Fitting a nanobody to the charged helices of a hemerythrin-like protein

A helical surface crowded with acidic and basic side chains is an awkward thing to bind. Its charges are comfortable in water, so a binder that covers them must offer replacement partners, and a group that attracts one residue may repel the next. That was the problem posed by this site on the hemerythrin-like domain-containing protein from Methylomonas denitrificans. The structures and binding changes described here were computed, and none was observed in an experiment.

The target sequence: MSKFTWRDDYRVGNDLVDGQHEHLFKLANKVFDAQDKHALKHCLQELFRYVRKHFKDEERLMSQLSYPDYDHHLQLHNEIELKLSKIDAGFKSDQFSITALHTLMNDWLLDHILKDDRSIGEWARKRR

The starting nanobody: EVQLVESGGGLVQAGGSLRLSCVASGIIDPDDTLAWYRQPPGNERDWVATIFEDFTHYADSVKGRFTVSRDNAKNTLYLQMNSLEPEDTATYYCWDFDLNIWGQGTLVTVSS

A model of the two together, with the target as the first chain:
Amino acid sequence: MSKFTWRDDYRVGNDLVDGQHEHLFKLANKVFDAQDKHALKHCLQELFRYVRKHFKDEERLMSQLSYPDYDHHLQLHNEIELKLSKIDAGFKSDQFSITALHTLMNDWLLDHILKDDRSIGEWARKRR
Amino acid sequence: EVQLVESGGGLVQAGGSLRLSCVASGIIDPDDTLAWYRQPPGNERDWVATIFEDFTHYADSVKGRFTVSRDNAKNTLYLQMNSLEPEDTATYYCWDFDLNIWGQGTLVTVSS
Repeated sequence: MSKFTWRDDYRVGNDLVDGQHEHLFKLANKVFDAQDKHALKHCLQELFRYVRKHFKDEERLMSQLSYPDYDHHLQLHNEIELKLSKIDAGFKSDQFSITALHTLMNDWLLDHILKDDRSIGEWARKRR
Repeated sequence: EVQLVESGGGLVQAGGSLRLSCVASGIIDPDDTLAWYRQPPGNERDWVATIFEDFTHYADSVKGRFTVSRDNAKNTLYLQMNSLEPEDTATYYCWDFDLNIWGQGTLVTVSS
């Protein structure tokens, strides 16, 4: 299963957001490197906690900058959190799929970072 | 109302080390994102490092030389600066992103 490789061209141009995005890649890889169910549980909890903090920080940043698409971006965050919550629920009920999580991370979280968050960085630079 | 106060700045020769401290006057949420910024003379404020829990991230210009850490029991954020160069000369500020509060800054001067 492919690892999530951070690349410098993924940067959106905001120091806080870029650092958190890079760390999300590290946390995702820790989940997929977990060797047993105990390690997997702890890595998943760490990833989900950090995703929630990252989204909260990004929402606070958007508010501080008066980002015009705040409501739409907030909806995108809520959709991703719901998908992650369903994966978490599946883990707790022995219906967890590591492949489904990899697909979710690749198709939803990475797309969000690479496409939707870029506008926040561009707006932040204009407001400097 | 929480206030941040930096200390530990001063004059140091190139290659030297300094440890900066940022003490909060009240309790800082352990989940707050904290950061160090610096403002070189005549320039804009530049990001240096960010910490959230035990997760850290650094500007490329300071990676391997600077280490950020926090002590929640003391409400203190630290910046260990090693292998200092004249280009590190700046006023260093701490920032609590969640509260959007800044310290007053501490001046670091690195002489050749």

Residues are numbered sequentially along each chain, without an antibody numbering scheme. In the starting model, the binder's CDR1 and CDR3 loops met the target around K53, D57 and R60, while CDR2 spread from the target's G19 and H23 across to R49 and Y50. Each step made one or more swaps in the current lead, beginning with this design, and was judged against it.

Step 1. Swapping F to M at position 55 and D to Y at position 98 was predicted to impair binding severely. In CDR2, F55 had rested against the target's H23, E46 and Y50, while D98 in CDR3 had formed a salt bridge with the target's K53. The variant could not be placed reliably, and the loss could not be assigned to either swap from this step alone.

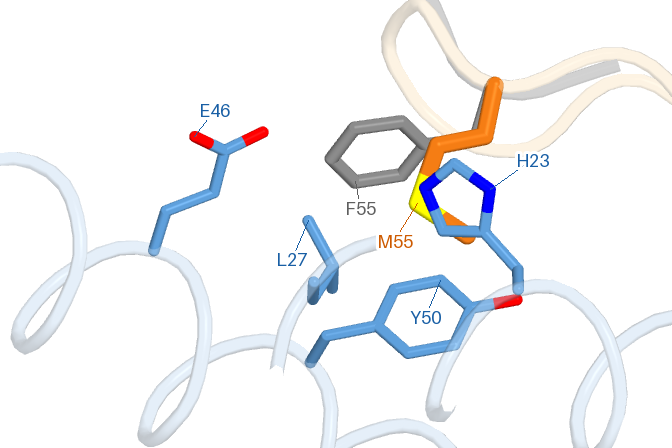
F to M at position 55, overlaid on the earlier pose near H23, L27, E46 and Y50, with the old side chain gray, the new one orange and the target's residues blue. Dashes in these pictures mark polar contacts in a single prediction; the text follows the consensus of the predictions, so the two can differ.

Step 2. With T to D at position 33, F to T at position 55 and D to N at position 98, the modelled interface deteriorated sharply. No dependable pose emerged. The swaps put an acid where CDR1's T33 had hydrogen bonded to the target's D57, removed the ring at 55 and neutralized the charge at 98, and any of these could have mattered.

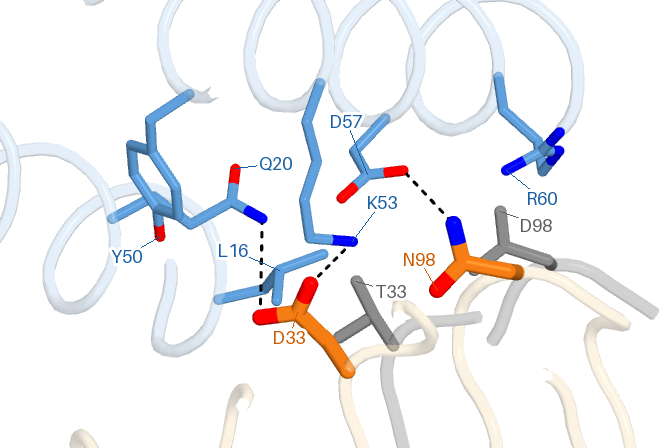
T to D at position 33 and D to N at position 98, with the target's K53, D57 and R60.

Step 3. On its own, T to I at position 33 was expected to hurt badly. Isoleucine is branched like threonine but has no hydroxyl to offer the target's D57. Losing that hydrogen bond was a plausible cause, although the new pose was too uncertain to confirm it.

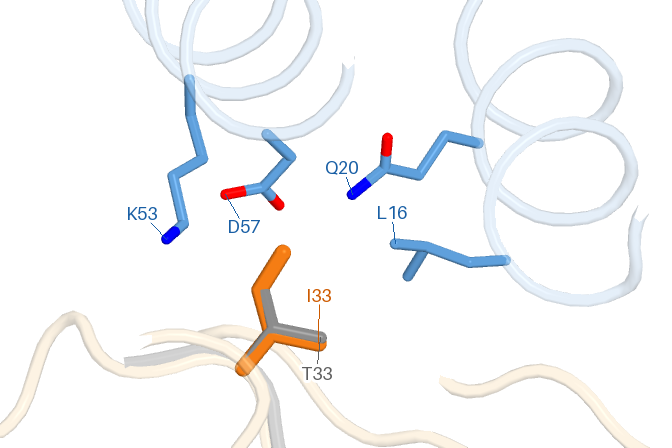
T to I at position 33, overlaid on the earlier pose near the target's L16, Q20, K53 and D57.

Step 4. T to S at position 33 was predicted to be strongly deleterious. Serine kept a hydroxyl that could in principle reach the target's D57, yet the model found no convincing arrangement. This suggested that threonine's methyl group mattered too, perhaps by filling space or holding the hydroxyl in position.

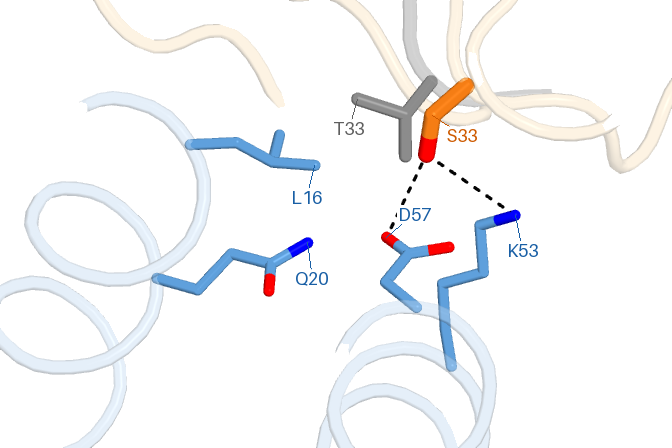
T to S at position 33, with the target's L16, Q20, K53 and D57.

Step 5. T to D at position 33, now alone, was predicted to impair binding greatly. The complex was left unresolved, but replacing a hydrogen bond donor with a carboxylate beside the target's D57 would be expected to cause repulsion. This swap could by itself have accounted for step 2.

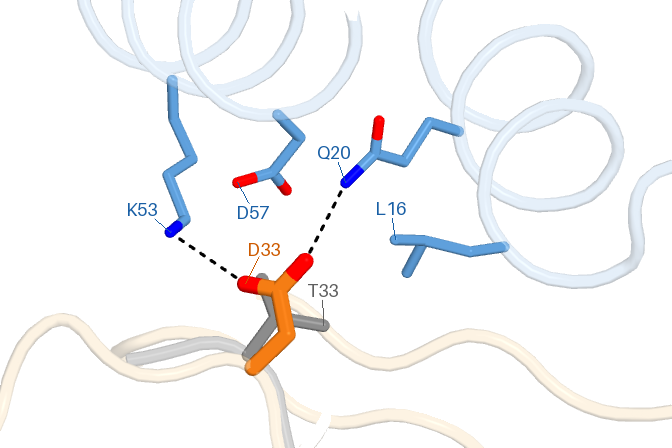
T to D at position 33, beside the target's L16, Q20, K53 and D57.

Step 6. After F to Q at position 97, the modelled interface deteriorated markedly. This CDR3 ring had lain against the target's L16, D57, R60 and L61. The variant had no trustworthy pose, but a polar amide was probably a poor substitute for a hydrophobic group near two leucines.

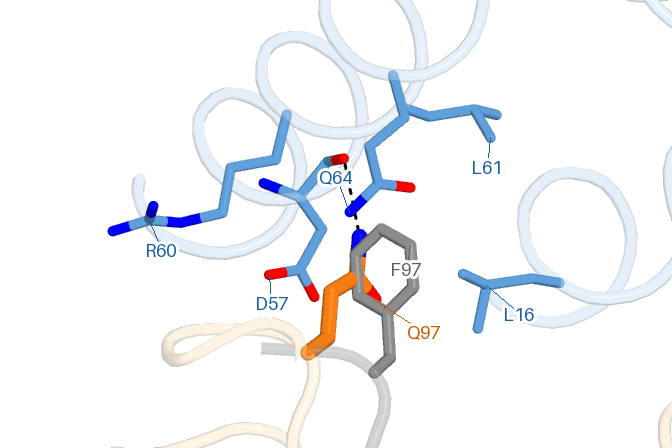
F to Q at position 97, with the target's L16, D57, R60, L61 and Q64.

Step 7. The pairing of E to Q at position 53 with F to K at position 97 was expected to hurt. The binder's E53 gave up the charge behind its salt bridge to the target's R49, and position 97 acquired a positive charge near the target's leucines and R60. Both were plausible liabilities, and the placement was too doubtful to separate them.

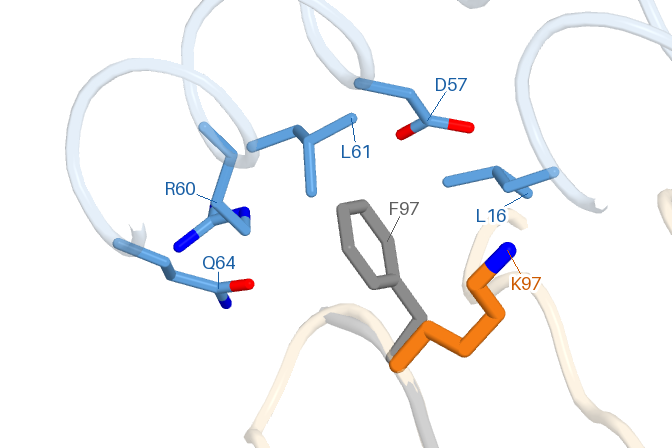
F to K at position 97, overlaid on the earlier pose near the target's L16, D57, R60 and L61.

Step 8. A large loss of binding was predicted for T to S at position 33 with D to E at position 98. Glutamate preserved the charge that had paired with the target's K53, but no reliable complex showed whether it still did so. Since serine at 33 had been damaging alone, little could be learned about position 98.

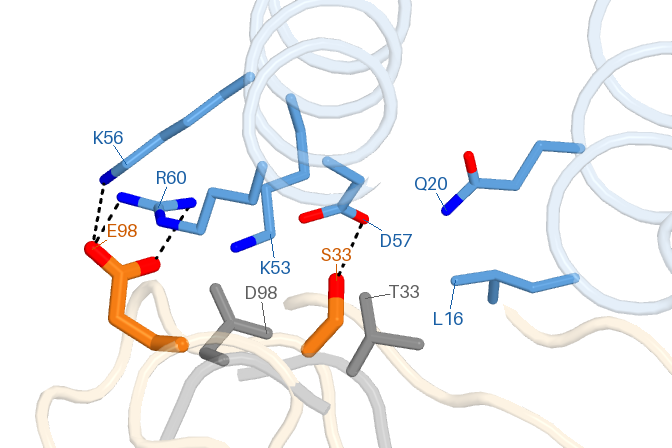
T to S at position 33 and D to E at position 98, with the target's K53, K56, D57 and R60.

Step 9. T to S at position 33, T to I at position 50 and E to N at position 53 were together predicted to be highly deleterious. The binder's T50 had only grazed the target's L16, whereas its E53 had paired with the target's R49. The binding geometry became uncertain, and serine at 33 again obscured what the other swaps did.

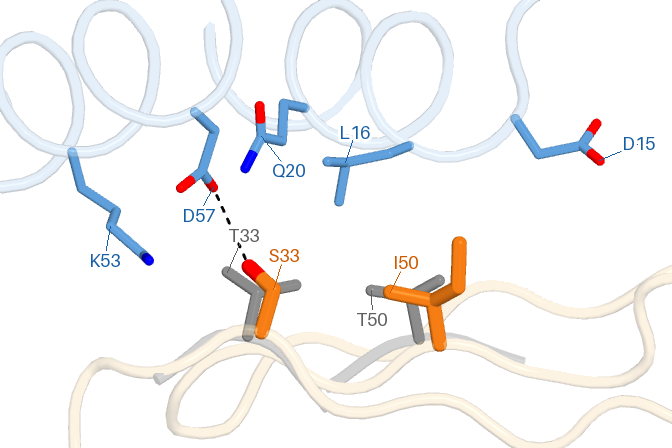
T to S at position 33 and T to I at position 50, with the target's D15, L16, Q20 and D57.

Step 10. F to R at position 52 was expected to hurt considerably. The CDR2 phenylalanine had leaned on the target's Y50 and K53. Arginine likely brought an unwelcome positive charge next to that lysine, though the model settled on no clear pose.

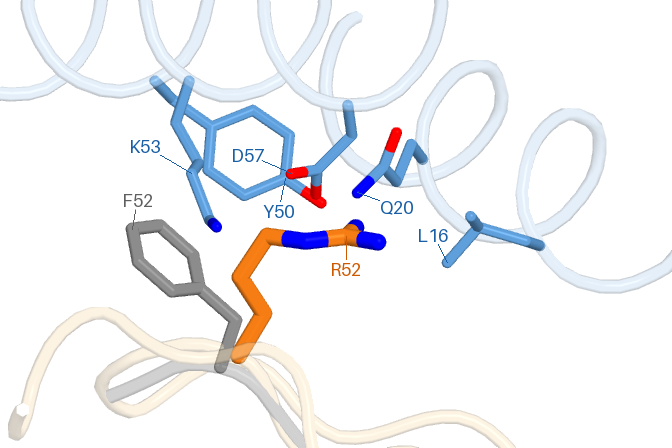
F to R at position 52, overlaid on the earlier pose near the target's Q20, Y50 and K53.

Step 11. By itself, D to Y at position 98 was predicted to improve binding, and the variant became the current lead. Aspartate had paired with the target's K53 but also sat close to the like-charged D57. Tyrosine lay against the target's R60, and its backbone hydrogen bonded to Q64. Relieving repulsion and adding a broad contact apparently outweighed the lost salt bridge. Elsewhere, the binder's D31, Y37 and F52 gained contacts with the target's K56, D15 and Q20 respectively, while its F55 and H57 let go of H23 and G19. In hindsight, methionine at 55 was the likely problem in step 1.

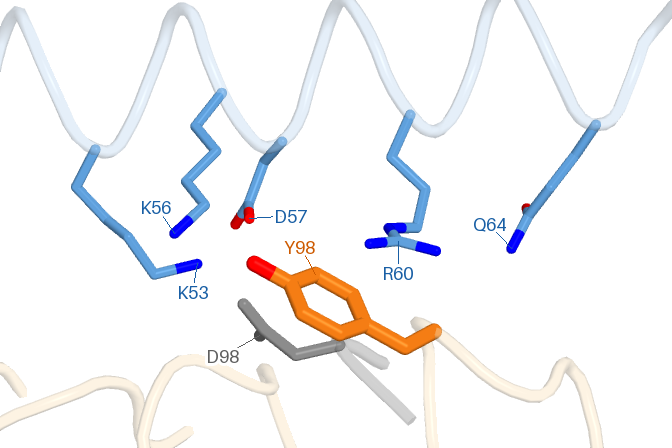
D to Y at position 98, with the target's K53, K56, D57, R60 and Q64.

Step 12. In the new lead, T to S at position 33 was predicted to impair binding heavily. Threonine had by now been touching the target's L16 and hydrogen bonding to both K53 and D57. Serine again gave no credible pose, reinforcing the idea that this spot needed threonine's shape as well as its hydroxyl.

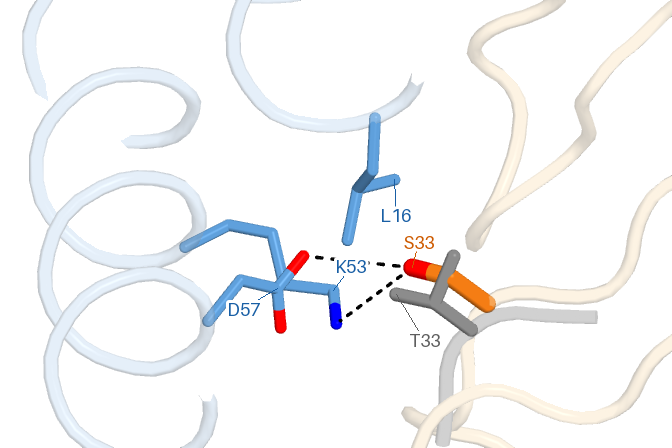
T to S at position 33, beside the target's L16, K53 and D57.

Step 13. Combining T to W at position 33, H to V at position 57 and F to L at position 97 made the modelled interface deteriorate drastically. The binder's H57 had contacted the target's H23 and hydrogen bonded to Y50, and F97 had covered the patch around L16 and L61. Bulky tryptophan at the sensitive position 33 was a natural suspect, but no swap was isolated and the pose was unreliable.

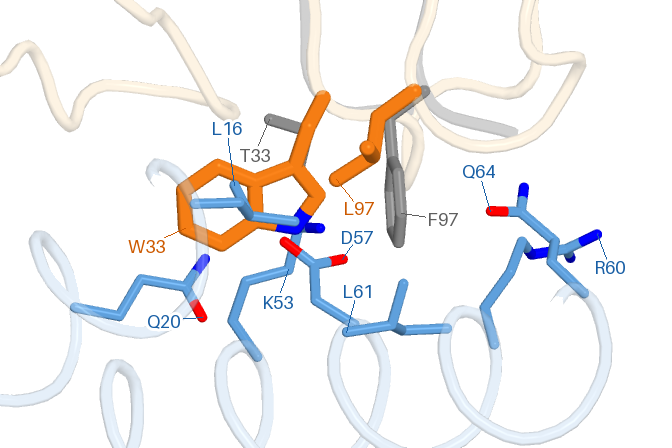
T to W at position 33 and F to L at position 97, overlaid on the earlier pose near the target's L16, K53, D57 and L61.

Step 14. F to M at position 52 was predicted to be beneficial and was carried forward. Methionine kept the ring's contacts with the target's Q20, Y50 and K53. The binder's E53 also came to rest against the target's K53, and Y98 gained a hydrogen bond to the target's D57. A flexible, uncharged chain may have let these neighbours settle more closely, without the charge that arginine had introduced.

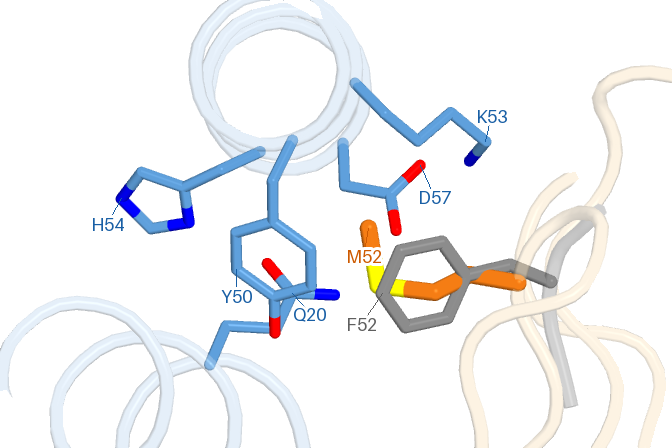
F to M at position 52, with the target's Q20, Y50, K53, H54 and D57.

Step 15. F to H at position 97 together with Y to G at position 98 was predicted to impair binding. Histidine stayed against the target's L16, D57 and L61 and hydrogen bonded to the D57 backbone, but lost touch with R60. Glycine only brushed R60 and Q64, giving up tyrosine's hydrogen bonds. The binder's D32 gained a salt bridge to the target's R60, but its D31, T33 and M52 lost interactions. Removing the tyrosine was a plausible cost, though it was not tested alone.

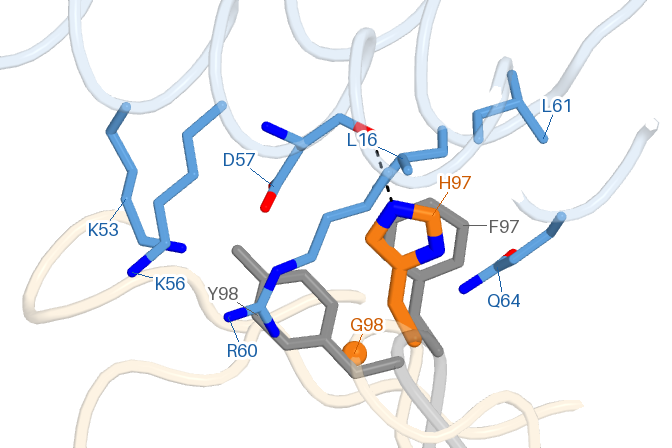
F to H at position 97 and Y to G at position 98, with the target's L16, D57, R60, L61 and Q64.

Step 16. D to S at position 31 with F to L at position 97 was expected to help, and both swaps entered the current lead. Serine kept the backbone hydrogen bond to the target's K53 but lost the salt bridge to K56. Leucine touched the target's D57 and R60 and kept the backbone bond to Q64, without reaching L16 or L61. Both positions thus lost contacts, so the gain may have arisen nearby: the binder's T33 settled against D57, Y98 hydrogen bonded to K53, and K63 paired with the target's E22. Even so, the hydrogen bonds from the binder's Y37 to D15 and from the Y98 backbone to Q64 disappeared, and neither swap could be credited separately.

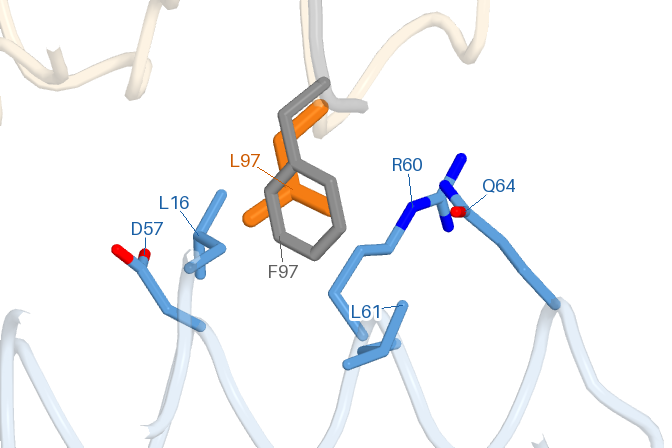
F to L at position 97, with the target's L16, D57, R60, L61 and Q64.

Step 17. With D to E at position 54, H to I at position 57 and W to F at position 95, the modelled interface improved, giving a new lead. Glutamate retained the salt bridge that aspartate had by then made with the target's R49, and phenylalanine retained the contact with L16. Isoleucine covered the target's G19, Q20 and H23 but gave up Y50. The binder's W47 reached G19, where the lack of a side chain leaves room for a close approach, and the Y98 backbone regained Q64. Meanwhile, the binder's E53 and K63 lost their salt bridges and L97 left R60. A snugger nonpolar fit was possible, but the contacts did not clearly explain the gain.

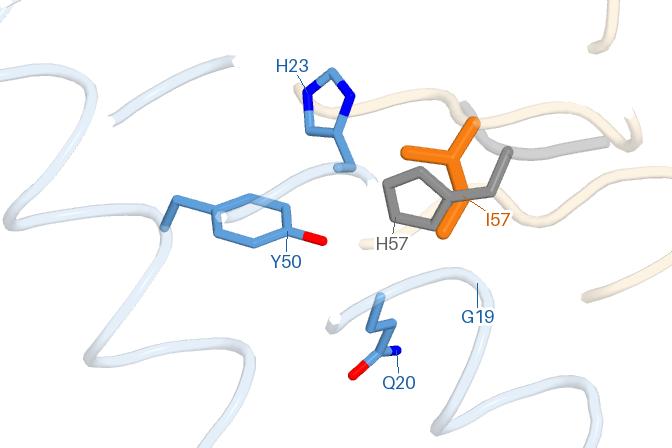
H to I at position 57, with the target's G19, Q20, H23 and Y50.

Step 18. S to F at position 31, I to S at position 57 and Y to S at position 98 were predicted to be very deleterious. The swaps added bulk near the target's K53, shrank the side chain covering G19 and H23, and removed the tyrosine that had linked K53, D57 and R60. With no secure pose, their separate costs remained unknown.

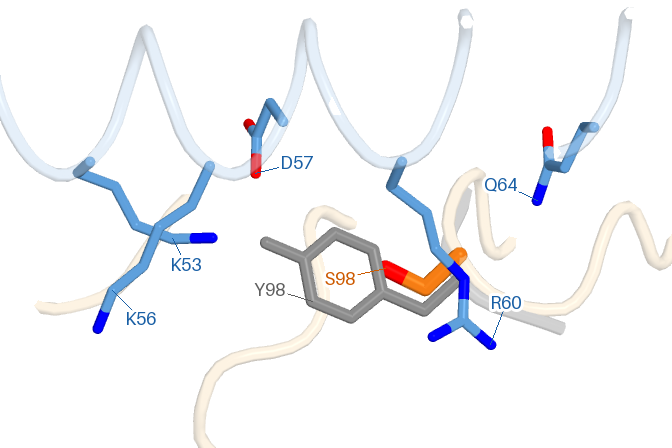
Y to S at position 98, overlaid on the earlier pose near the target's K53, D57, R60 and Q64.

Step 19. F to G at position 55 was expected to hurt a great deal. The ring had been lying against the target's E46, R49 and Y50, and the model could not dock the variant with any certainty. Glycine removed that surface and may have loosened CDR2. Together with the earlier methionine and threonine variants, this pointed to a need for a broad, flat side chain.

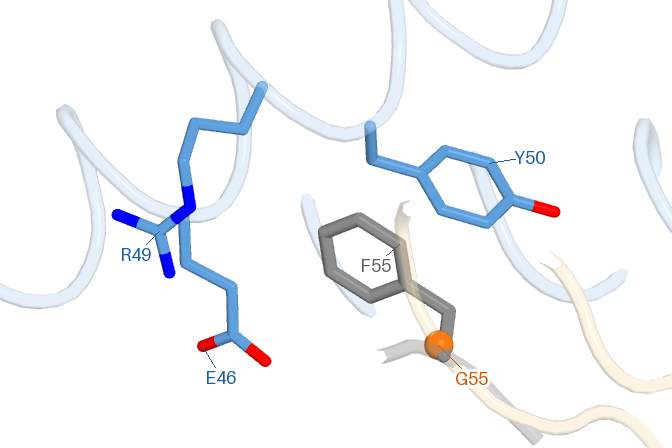
F to G at position 55, overlaid on the earlier pose near the target's E46, R49 and Y50.

The best design overall was the lead from step 17, which carried S31, M52, E54, I57, F95, L97 and Y98. It had a confidently modelled interface and was predicted to bind far better than the starting nanobody.

The final sequence: EVQLVESGGGLVQAGGSLRLSCVASGIIDPSDTLAWYRQPPGNERDWVATIMEEFTIYADSVKGRFTVSRDNAKNTLYLQMNSLEPEDTATYYCFDLYLNIWGQGTLVTVSS

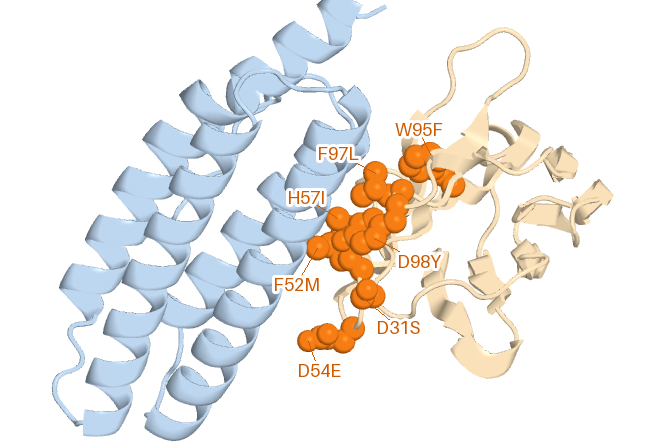
The whole final complex, with the target pale blue, the binder pale orange and the side chains that differ from the start as orange spheres.

The predictions favored a binder that met the target's K53, D57 and R60 with neutral hydrogen bonding groups. Threonine at binder position 33 and tyrosine at 98 each bonded to both K53 and D57, and the tyrosine also lay along R60. Around the target's Y50, the preference was for nonpolar side chains, with flexible methionine at 52 and phenylalanine at 55. The final design also placed leucine at 97 against the target's D57, isoleucine at 57 over G19 and H23, phenylalanine at 95 against L16 and an acid at 54 beside R49, although these arrived in combinations and their individual value was less certain.

The predictions argued against replacing the binder's T33, even with serine, and against acids beside the target's D57, arginine at binder position 52, polar side chains at 97 and removal of the ring at 55. Like charges still faced each other in the final model, with the binder's D60 near the target's E22 and its K63 near the target's K26, and these positions went untested. Salt bridges were lost in several favorable steps, so on this charged surface the predictions appeared to favor close packing and well-placed hydrogen bonds over pairing every charge.